An arginine held by a pair of antibody aspartates marks this site on the target, a DUF47 family protein from Bacillus. The binder is an antibody Fv, numbered sequentially along each chain. All structures and binding outcomes here are computed predictions, and none has been checked by experiment.

Target sequence: MDDVVKMNQFLESDLRMAIVEVICIEELARMLVRAVHEGDSERAENAIRDIRKSHNELNRLRENKRKFSDAMKIMEQSQSLTELIEKLERMF

Starting design: VH: QVQLVQSGAEVKKPGASVKVSCKASGYNSASPLVNWVRQAPGQGLEWMGDIIIGIGDPQYDKKFQGRVTMTRDTSISTAYMELSRLRSDDTAVYYCARPTGPLSSRYGMDVWGQGTTVTVSS VL: DIQMTQSPSFLSASVGDRVTITCRASQGIKSYLAWYQQKPEKAPKRLIYATSNLDSGVPSRFSGSGSGTEFTLTISSLQPEDFATYYCQQSYSSPWTFGQGTKLEIK

Backbone model:
């Protein structure tokens, strides 16, 4: 499982959720291929839609890591609470 | 289109164990996450735990840690919840549930089994 | 663990009324909140996910709002089929706790 998901993409608290989404994408890809072979357009479209949902969730989880890393850098560079608040506000 | 069908009602004595099954069928059975929720008579919903079907990795509410075991058999698309050392206050309807599609538990559960009534009485 | 507290626990209302149910989290949960409707002897049915998104087939008289620690479910004009018990559930941090429920009865 760790081999399927690069460990530094995600916060540790998000890792279980990320693994779930990757497993879902793998299974949906198999379902999509099967639906295509059987000519079942409805199942194929549903699988494509669901793959997009899992991909979007993975991107959201990656963004959590990025935001945390950026916030940590700002905290390390800041000398006061006031400075920290001002820097974080400029990020958003 | 996704259906979760649970095993039938059970009557147990205190100290026994119960194992409830939850079989998934229909479109979009790709979600690898199954949740277990129980509801005592006249009471609210209580989340017990979930399991990642693809790897068999459970997590439990600490209230049930040590008494609950969640497993699966992927060859028959079935998840299981076993509760041991039953007490009278374990009398409840037990539900399996999952989100539609690939999303994790992050948005709750929109597909629910019909429920399994477990009665624990002496 | 994050505690979810609903208010009121019990509500009596008439058809056509506007009803508001509140759910409060013991700590911030961002927008990771769902609302469920449950009728007697039935499994719960999810109405709303991520605070304000209606599930498919849920009537537009239902709406959700809030953020952080305070959330509301609103029914703009109560219908006979809306008499049920309503639950909120947070999905920010495991365990995925439910509120204690709000029973909505006909007056």
């Amino acid at each position: 499982m760790d081999d399927v998901v690069k460990m530094n993409q995600f916060l540790e608290s998000d890792l279980r959720m990320a693994i779930v989404e990757v497993i879902c994408i793998e299974e949906l890809a198999r379902m999509l291929v099967r639906a295509v072979h059987e000519g079942d357009s409805e199942r194929a479209e549903n699988a494509i839609r669901d793959i997009r949902k899992s991909h979007n969730e993975l991107n959201r989880l990656r963004e959590n890591k990025r935001k945390f890393s950026d916030a940590m850098k700002i905290m390390e560079q800041s000398q006061s609470l006031t400075e920290l608040i001002e820097k974080l506000e400029r990020m958003f | 289109q996704v259906q979760l069908v649970q095993s039938g009602a059970e009557v147990k004595k205190p100290g026994a164990s119960v194992k409830v099954s939850c079989k998934a069928s229909g479109y979009n059975s790709a979600s690898p996450l199954v949740n277990w929720v129980r509801q005592a008579p006249g009471q609210g919903l209580e989340w017990m735990g979930d399991i990642i079907i693809g790897i068999g990795d459970p997590q439990y509410d600490k209230k049930f840690q040590g008494r609950v075991t969640m497993t699966r058999d992927t060859s028959i698309s079935t998840a299981y919840m076993e509760l041991s050392r039953l007490r009278s206050d374990d009398t409840a309807v037990y539900y399996c549930a999952r989100p539609t599609g690939p999303l994790s538990s992050r948005y709750g559960m929109d597909v629910w089994g019909q429920g399994t009534t477990v009665t624990v009485s002496s | 663990d994050i505690q979810m507290t609903q208010s009121p626990s019990f509500l009596s209302a008439s058809v056509g009324d506007r009803v508001t149910i509140t759910c409060r989290a013991s700590q911030g949960i961002k927008s990771y909140l769902a609302w469920y409707q449950q009728k007697p002897e039935k499994a719960p049915k999810r109405l709303i996910y991520a605070t304000s998104n209606l599930d498919s087939g849920v009537p537009s008289r239902f709406s959700g709002s809030g953020s952080g620690t305070e959330f509301t479910l609103t029914i703009s004009s109560l219908q006979p089929e809306d008499f049920a018990t309503y639950y909120c559930q947070q999905s920010y941090s495991s365990p995925w706790t439910f509120g204690q429920g709000t029973k909505l009865e006909i007056k």

That arginine is target Arg16, on a largely helical surface, and its salt-bridge partners are heavy-chain Asp50 and Asp57 in CDR-H2. CDR-H1 lies along target residues from Val20 to Met31, CDR-H3 reaches target Met17, Glu21 and Lys53, and light-chain Tyr32 hydrogen-bonds to target Arg60. Each variant is made from the best design so far, called the incumbent, and compared with it.

## Variant 1

Does heavy-chain Asp50Trp + Tyr107His reduce the binder's affinity for the target?

Yes, predicted affinity falls sharply. Heavy-chain Asp50 pairs with target Arg16 in the incumbent, while Tyr107 in CDR-H3 only grazes target Glu57 and Arg60. The variant cannot be placed reliably, so its contacts are unknown, but trading the arginine's charge partner for a bulky ring is a plausible cause.

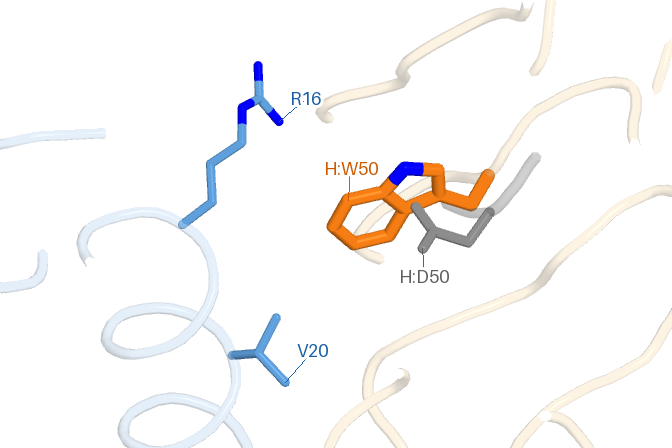
Heavy-chain Asp50Trp near target Arg16 and Val20, with the old side chain gray, the new one orange and target residues blue. Each close-up shows one of several predicted models, with close polar atoms joined by dashes; the discussion ignores those that don't recur across predictions.

## Variant 2

What would you expect if heavy-chain Asp50Thr + Gly101Tyr were applied to the binder?

Expect weaker binding, likely. Again no dependable pose emerges. Threonine cannot keep the salt bridge to target Arg16, and a tyrosine may crowd the spot where Gly101 in CDR-H3 skims target Asp50.

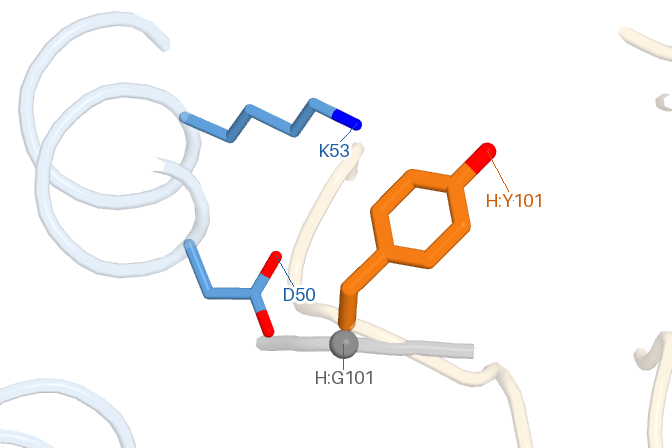
Heavy-chain Gly101Tyr near target Asp50 and Lys53.

## Variant 3

Is it true, as a colleague thinks, that heavy-chain Ala30Val + Asp57Tyr binds more poorly than the incumbent?

No, it is predicted to bind more strongly, and both mutations carry forward. Tyr57 gives up the salt bridge to target Arg16 but keeps the backbone hydrogen bond and packs against target Met1 and Arg16. In CDR-H1, Val30 loses alanine's contacts with target Glu27 and Leu28, and heavy-chain Arg106 loses its salt bridge to target Asp14. The new packing may help, but the contacts do not clearly explain the gain.

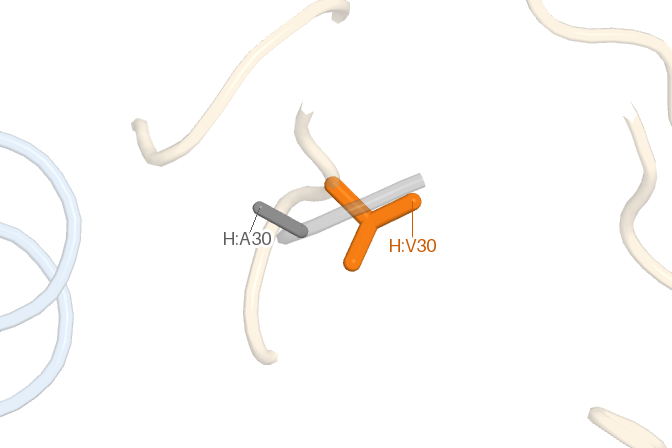
Heavy-chain Ala30Val, with the old binder laid onto the new pose and no target residue close enough to draw.

## Variant 4

Does heavy-chain Pro32His + light-chain Tyr32Asp lower affinity?

Yes, modelled affinity drops steeply. Heavy-chain His32 rests on target Ile23 and Cys24, as the proline does. In CDR-L1, however, light-chain Asp32 loses the tyrosine's hydrogen bonds to target Glu57 and Arg60 and its packing on Glu57. Aspartate is probably too short, and its charge ill suited to a nearby glutamate, though the histidine may also contribute.

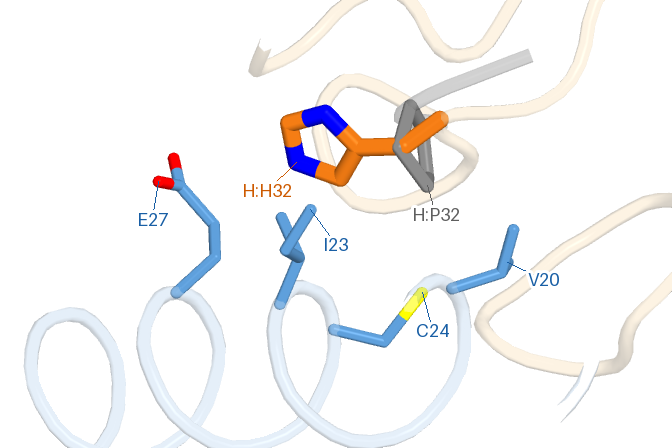
Heavy-chain Pro32His near target Val20, Ile23, Cys24 and Glu27.

## Variant 5

What would you expect from heavy-chain Pro32Val + Ile52Tyr?

Expect much weaker binding. In the incumbent, Pro32 in CDR-H1 sits on target Ile23 and Cys24, and Ile52 in CDR-H2 on target Arg16 and Val20. The variant has no trustworthy pose. Both replacements can make nonpolar contacts, so the problem may be shape.

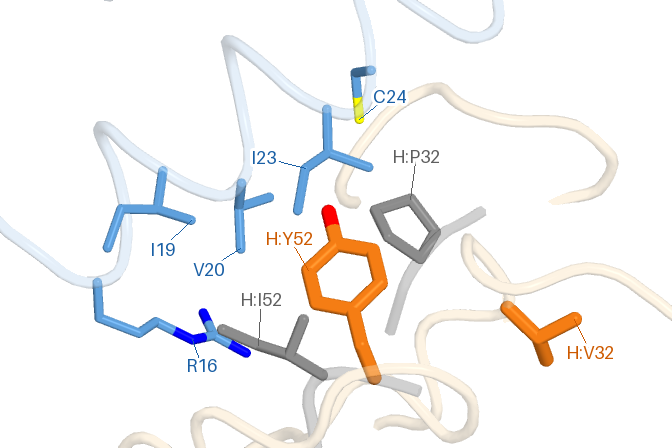
Heavy-chain Ile52Tyr and Pro32Val near target Arg16, Ile19, Val20, Ile23 and Cys24.

## Variant 6

A colleague suspects that heavy-chain Gly54Gln + Ser105Ile binds more poorly than the incumbent. Do you agree?

No, computed binding is stronger, and this variant becomes the incumbent. Neither old residue touches the target steadily, whereas Gln54 in CDR-H2 lies against target Ile23 and Ile105 in CDR-H3 against target Met17. The larger side chains probably cover exposed hydrophobic surface, although their shares of the gain cannot be separated.

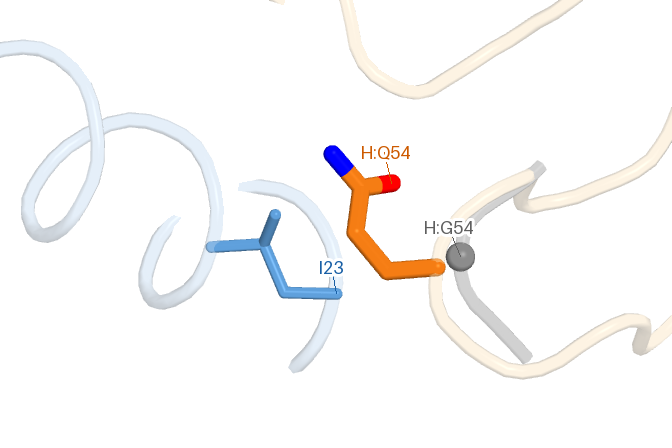
Heavy-chain Gly54Gln beside target Ile23.

## Variant 7

Does heavy-chain Ile105Val + Tyr107Trp reduce affinity?

Yes, predicted affinity decreases. Ile105 contacts target Met17 and Tyr107 contacts target Lys53 in the incumbent, but neither replacement finds a lasting partner. Valine, one carbon smaller, may fall short of the methionine, though either mutation could be responsible.

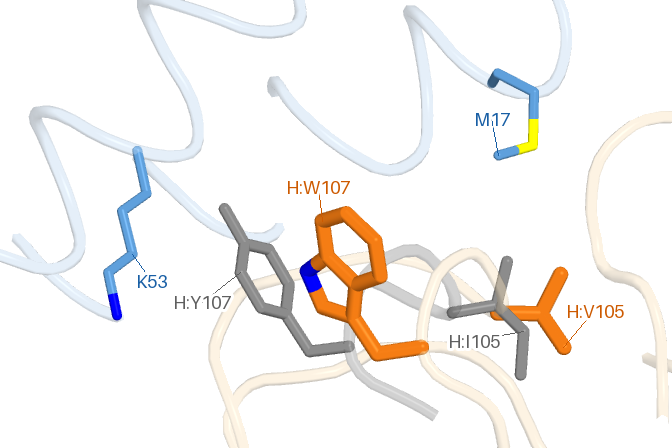
Heavy-chain Tyr107Trp and Ile105Val near target Met17 and Lys53.

## Variant 8

What should happen to binding with heavy-chain Arg106Gly + Tyr107Gly?

Expect it to weaken. The glycines remove Arg106's salt bridge to target Glu57, its packing on target Met17 and Glu57, and Tyr107's contact with target Lys53. The binder shifts, bringing heavy-chain Val30 onto target Leu28 and Met31 but breaking the hydrogen bond from heavy-chain Ser104 to target Glu21. Adjacent glycines may also loosen CDR-H3.

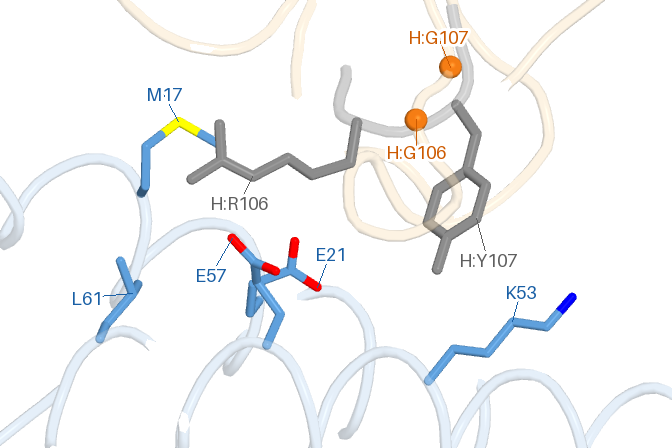
Heavy-chain Arg106Gly and Tyr107Gly near target Met17, Glu21, Lys53, Glu57 and Leu61.

## Variant 9

Is it true that heavy-chain Ile51Asp + Pro102Lys binds more poorly than the incumbent?

Yes, far more poorly in the prediction. Pro102 in CDR-H3 nestles against target Cys24, Glu27, Leu28 and Met31, while Lys102 ends up near target Arg49 and Lys53, which probably repel it. Heavy-chain position 51 only brushes target Arg16 with either residue, so any cost there may lie within the antibody's fold.

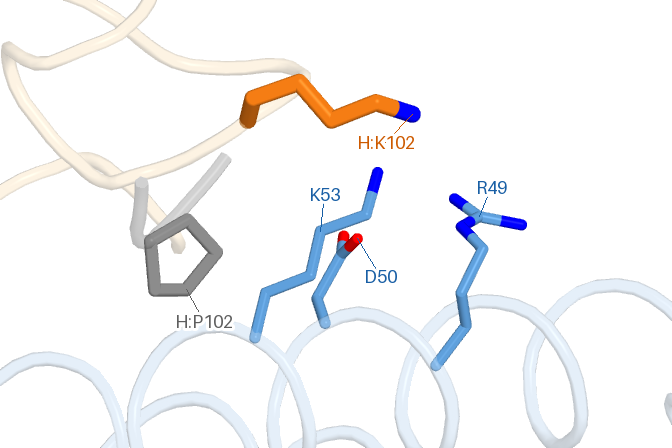
Heavy-chain Pro102Lys near target Arg49, Asp50 and Lys53, with the old binder laid onto the new pose.

## Variant 10

Does heavy-chain Tyr57Asp + Tyr107Trp lower affinity?

No, predicted affinity increases, and both mutations are kept. Asp57 trades the tyrosine's contact with target Met1 for a restored salt bridge to target Arg16, retaining the backbone hydrogen bond. Trp107 leans on target Glu57 in place of Lys53, and heavy-chain Pro102 gains contact with target Asp50. Charge pairing plausibly helps, but neither mutation earns sole credit: variant 3 improves while losing Asp57, and variant 7 declines with Trp107.

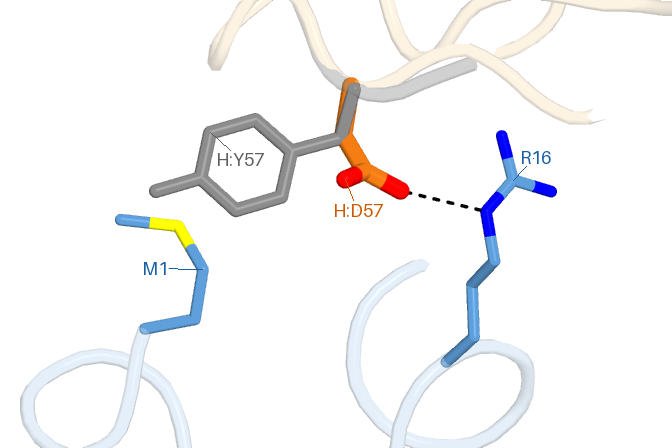
Heavy-chain Tyr57Asp near target Met1 and Arg16.

## Variant 11

What would you expect if heavy-chain Pro32Asp + Gln54Met were introduced?

Expect weaker binding, probably. Met54 keeps the glutamine's contact with target Ile23, but Asp32 abandons the proline's seat on target Val20, Ile23 and Cys24. Neighbouring heavy-chain Leu33 also leaves target Val20. A carboxylate is likely costly to bury on this nonpolar patch.

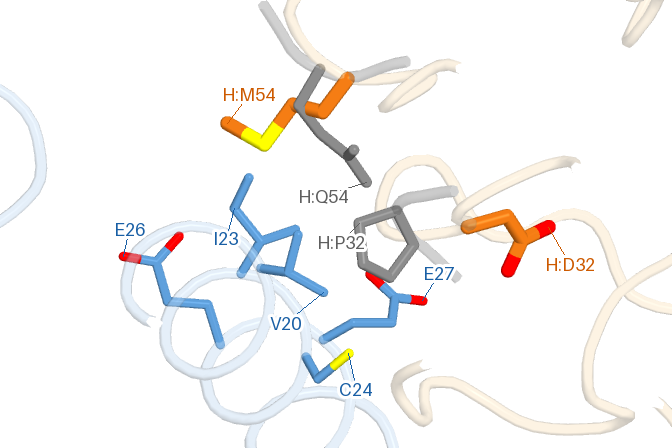
Heavy-chain Pro32Asp and Gln54Met near target Val20, Ile23, Cys24, Glu26 and Glu27.

## Variant 12

Is a colleague justified in thinking that heavy-chain Pro32Ala + Ser104Arg binds more poorly than the incumbent?

Yes, modelled binding is far weaker. Ala32 hardly reaches the patch that proline covers. Arg104 in CDR-H3 loses the serine's hydrogen bond to target Glu21 and makes only glancing contacts, while heavy-chain Arg106 and Trp107 stop packing on target Glu57. Despite a charge that complements glutamate, arginine may be too large here.

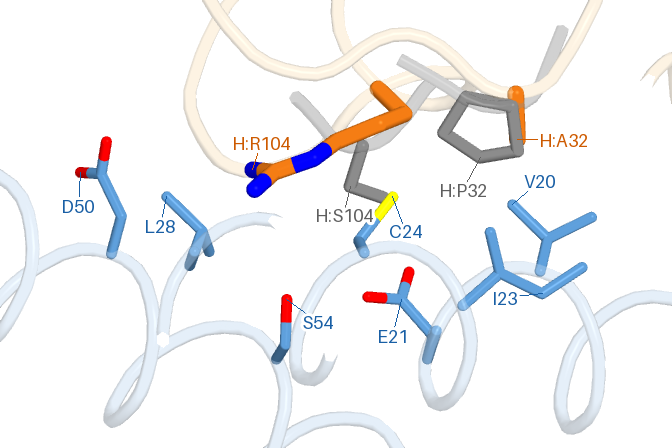
Heavy-chain Ser104Arg and Pro32Ala near target Val20, Glu21, Ile23, Cys24, Leu28, Asp50 and Ser54.

## Variant 13

Does heavy-chain Ser29Phe + Ser104His reduce affinity?

Yes, computed affinity falls a long way. Phe29 in CDR-H1 loses the serine's contact with target Met31. His104 drops the hydrogen bond to target Glu21 and merely skims target Lys53, and light-chain Tyr32 loses its hydrogen bond to target Glu57. This again suggests limited room at heavy-chain position 104, without isolating it.

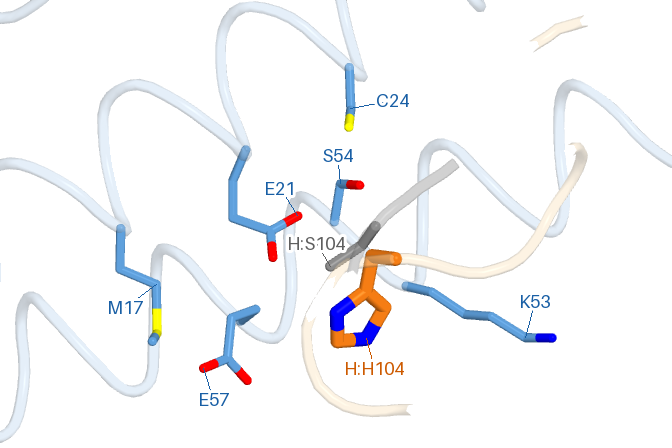
Heavy-chain Ser104His near target Met17, Glu21, Cys24, Lys53, Ser54 and Glu57.

## Variant 14

What would you expect from heavy-chain Arg106Glu + light-chain Tyr32Asp?

Expect a large loss of binding. Both original residues engage target Glu57, by a salt bridge and a hydrogen bond respectively. Heavy-chain Glu106 only grazes target Lys53, light-chain Asp32 holds nothing steadily, and heavy-chain Ile105 and Trp107 lose their packing too. The target glutamate probably repels the added acids.

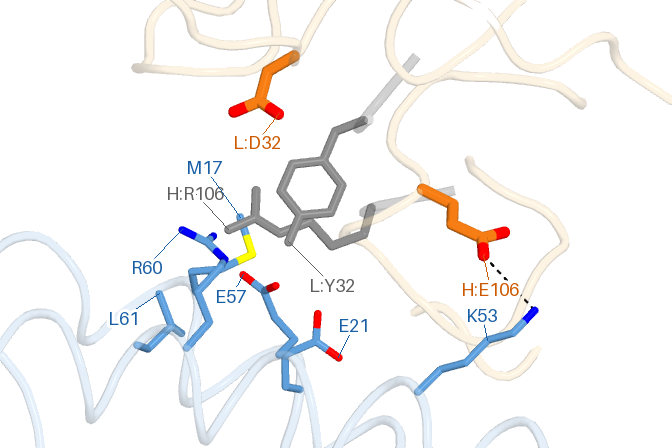
Heavy-chain Arg106Glu and light-chain Tyr32Asp near target Met17, Glu21, Lys53, Glu57, Arg60 and Leu61.

## Variant 15

Is it true that heavy-chain Ser29Gly + Ile52Gly binds less well than the incumbent?

Yes, predicted binding is weaker. Gly29 gives up target Met31 for a faint touch on target Glu27, and Gly52 has no side chain to lay against target Arg16 and Val20. Heavy-chain Pro102 moves from target Asp50 onto Cys24, Glu27 and Leu28, apparently without making up for the lost packing.

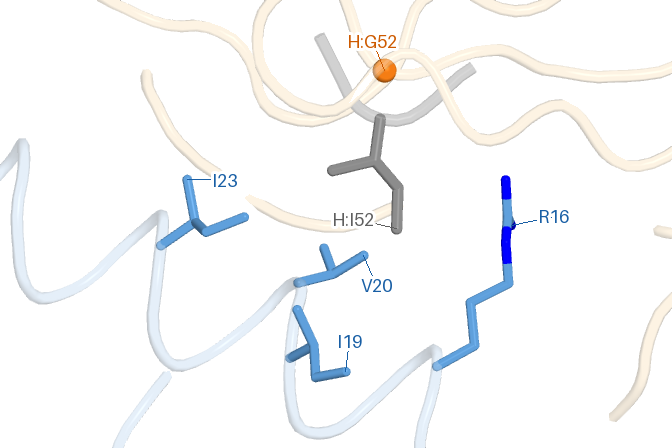
Heavy-chain Ile52Gly near target Arg16, Ile19, Val20 and Ile23.

## Variant 16

Does heavy-chain Leu103Gly + Ile105Ser lower affinity?

Yes, modelled affinity is much lower. CDR-H3 loses Leu103's packing on target Cys24 and Leu28, and Ser105 scarcely reaches target Met17, which isoleucine covers. The pose shifts, and Gly103 makes a backbone hydrogen bond to target Glu21 as heavy-chain Ser104 loses its own. Reduced hydrophobic burial is the likely cost.

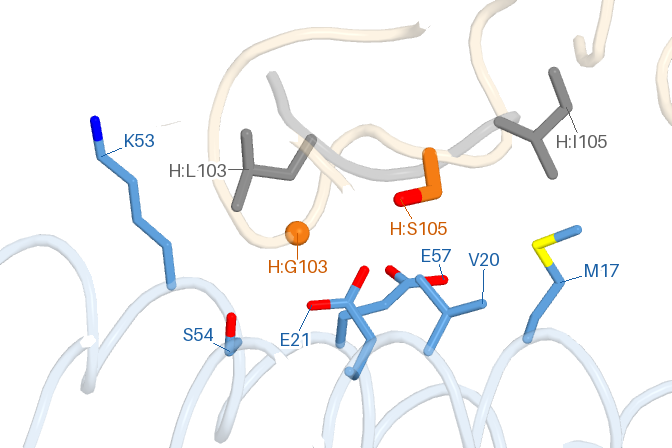
Heavy-chain Leu103Gly and Ile105Ser near target Met17, Val20, Glu21, Lys53, Ser54 and Glu57, with the old binder laid onto the new pose.

## Variant 17

What should happen to binding with heavy-chain Tyr27Arg + Ile52Arg?

Expect it to weaken greatly. In the incumbent, Tyr27 in CDR-H1 rests on target Arg34, and Ile52 on target Arg16 and Val20. Each mutation would put a positive charge beside a target arginine. Repulsion is plausible, but the variant's pose is too uncertain to show it.

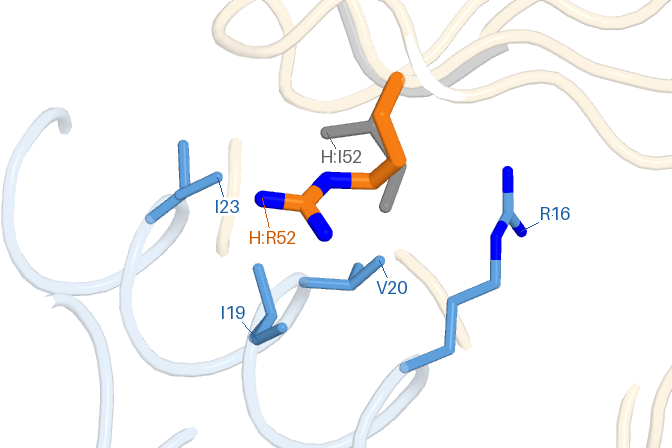
Heavy-chain Ile52Arg near target Arg16, Ile19, Val20 and Ile23, with the variant laid onto the earlier design's pose.

## Variant 18

A colleague thinks heavy-chain Pro32Lys + Gln54Val binds more poorly than the incumbent. Is that so?

Yes, predicted binding is far poorer, with no reliable pose. Lysine would bring charge and length to the proline's place on target Val20, Ile23 and Cys24, and valine may not reach target Ile23 as glutamine does.

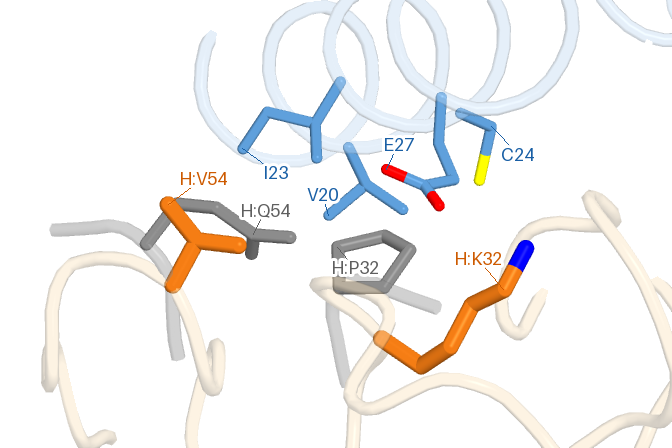
Heavy-chain Pro32Lys and Gln54Val near target Val20, Ile23, Cys24 and Glu27.

## What this target wants

The best design overall is variant 10, which differs from the start by heavy-chain Ala30Val + Gly54Gln + Ser105Ile + Tyr107Trp. It is predicted to bind far better than the start, through a confidently modelled interface.

Final design: VH: QVQLVQSGAEVKKPGASVKVSCKASGYNSVSPLVNWVRQAPGQGLEWMGDIIIQIGDPQYDKKFQGRVTMTRDTSISTAYMELSRLRSDDTAVYYCARPTGPLSIRWGMDVWGQGTTVTVSS VL: DIQMTQSPSFLSASVGDRVTITCRASQGIKSYLAWYQQKPEKAPKRLIYATSNLDSGVPSRFSGSGSGTEFTLTISSLQPEDFATYYCQQSYSSPWTFGQGTKLEIK

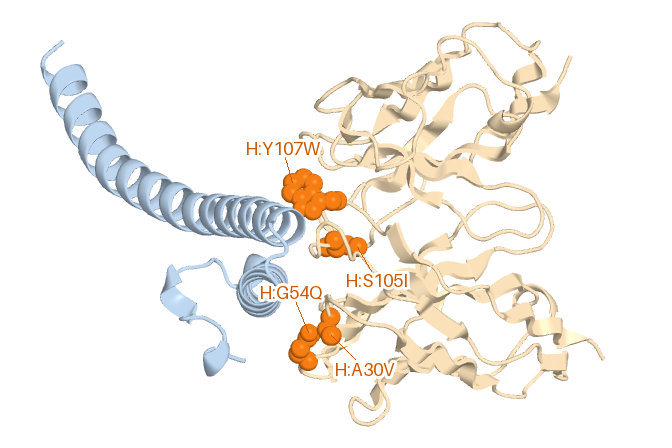
The whole final complex, with the target pale blue, the binder pale orange and side chains that differ from the start as orange spheres.

Because the mutations come in pairs, preferences at single positions are inferences. Around target Arg16, the predictions favor acidic heavy-chain Asp50 and Asp57 with aliphatic Ile52 alongside, although tyrosine is workable at position 57.

Along the target's nonpolar stretch from Met17 to Leu28, they favor compact heavy-chain Pro32 and hydrophobic Leu33, Leu103 and Ile105, with Gln54 long enough to reach target Ile23. Heavy-chain Tyr27 and Ser29 extend the contact to target Arg34 and Met31, while Val30 has no evident contact role.

For the target's glutamates, they favor a small hydrogen-bond donor, heavy-chain Ser104, at target Glu21, and positive heavy-chain Arg106 with aromatic Trp107 at target Glu57. Light-chain Tyr32 supplies the reach and hydroxyl to bridge target Glu57 and Arg60.

The predictions disfavor charge at heavy-chain position 32, positive residues at heavy-chain 27, 52 or 102, bulk at heavy-chain 104, acids facing target Glu57, and trimming the packing side chains to glycine or serine.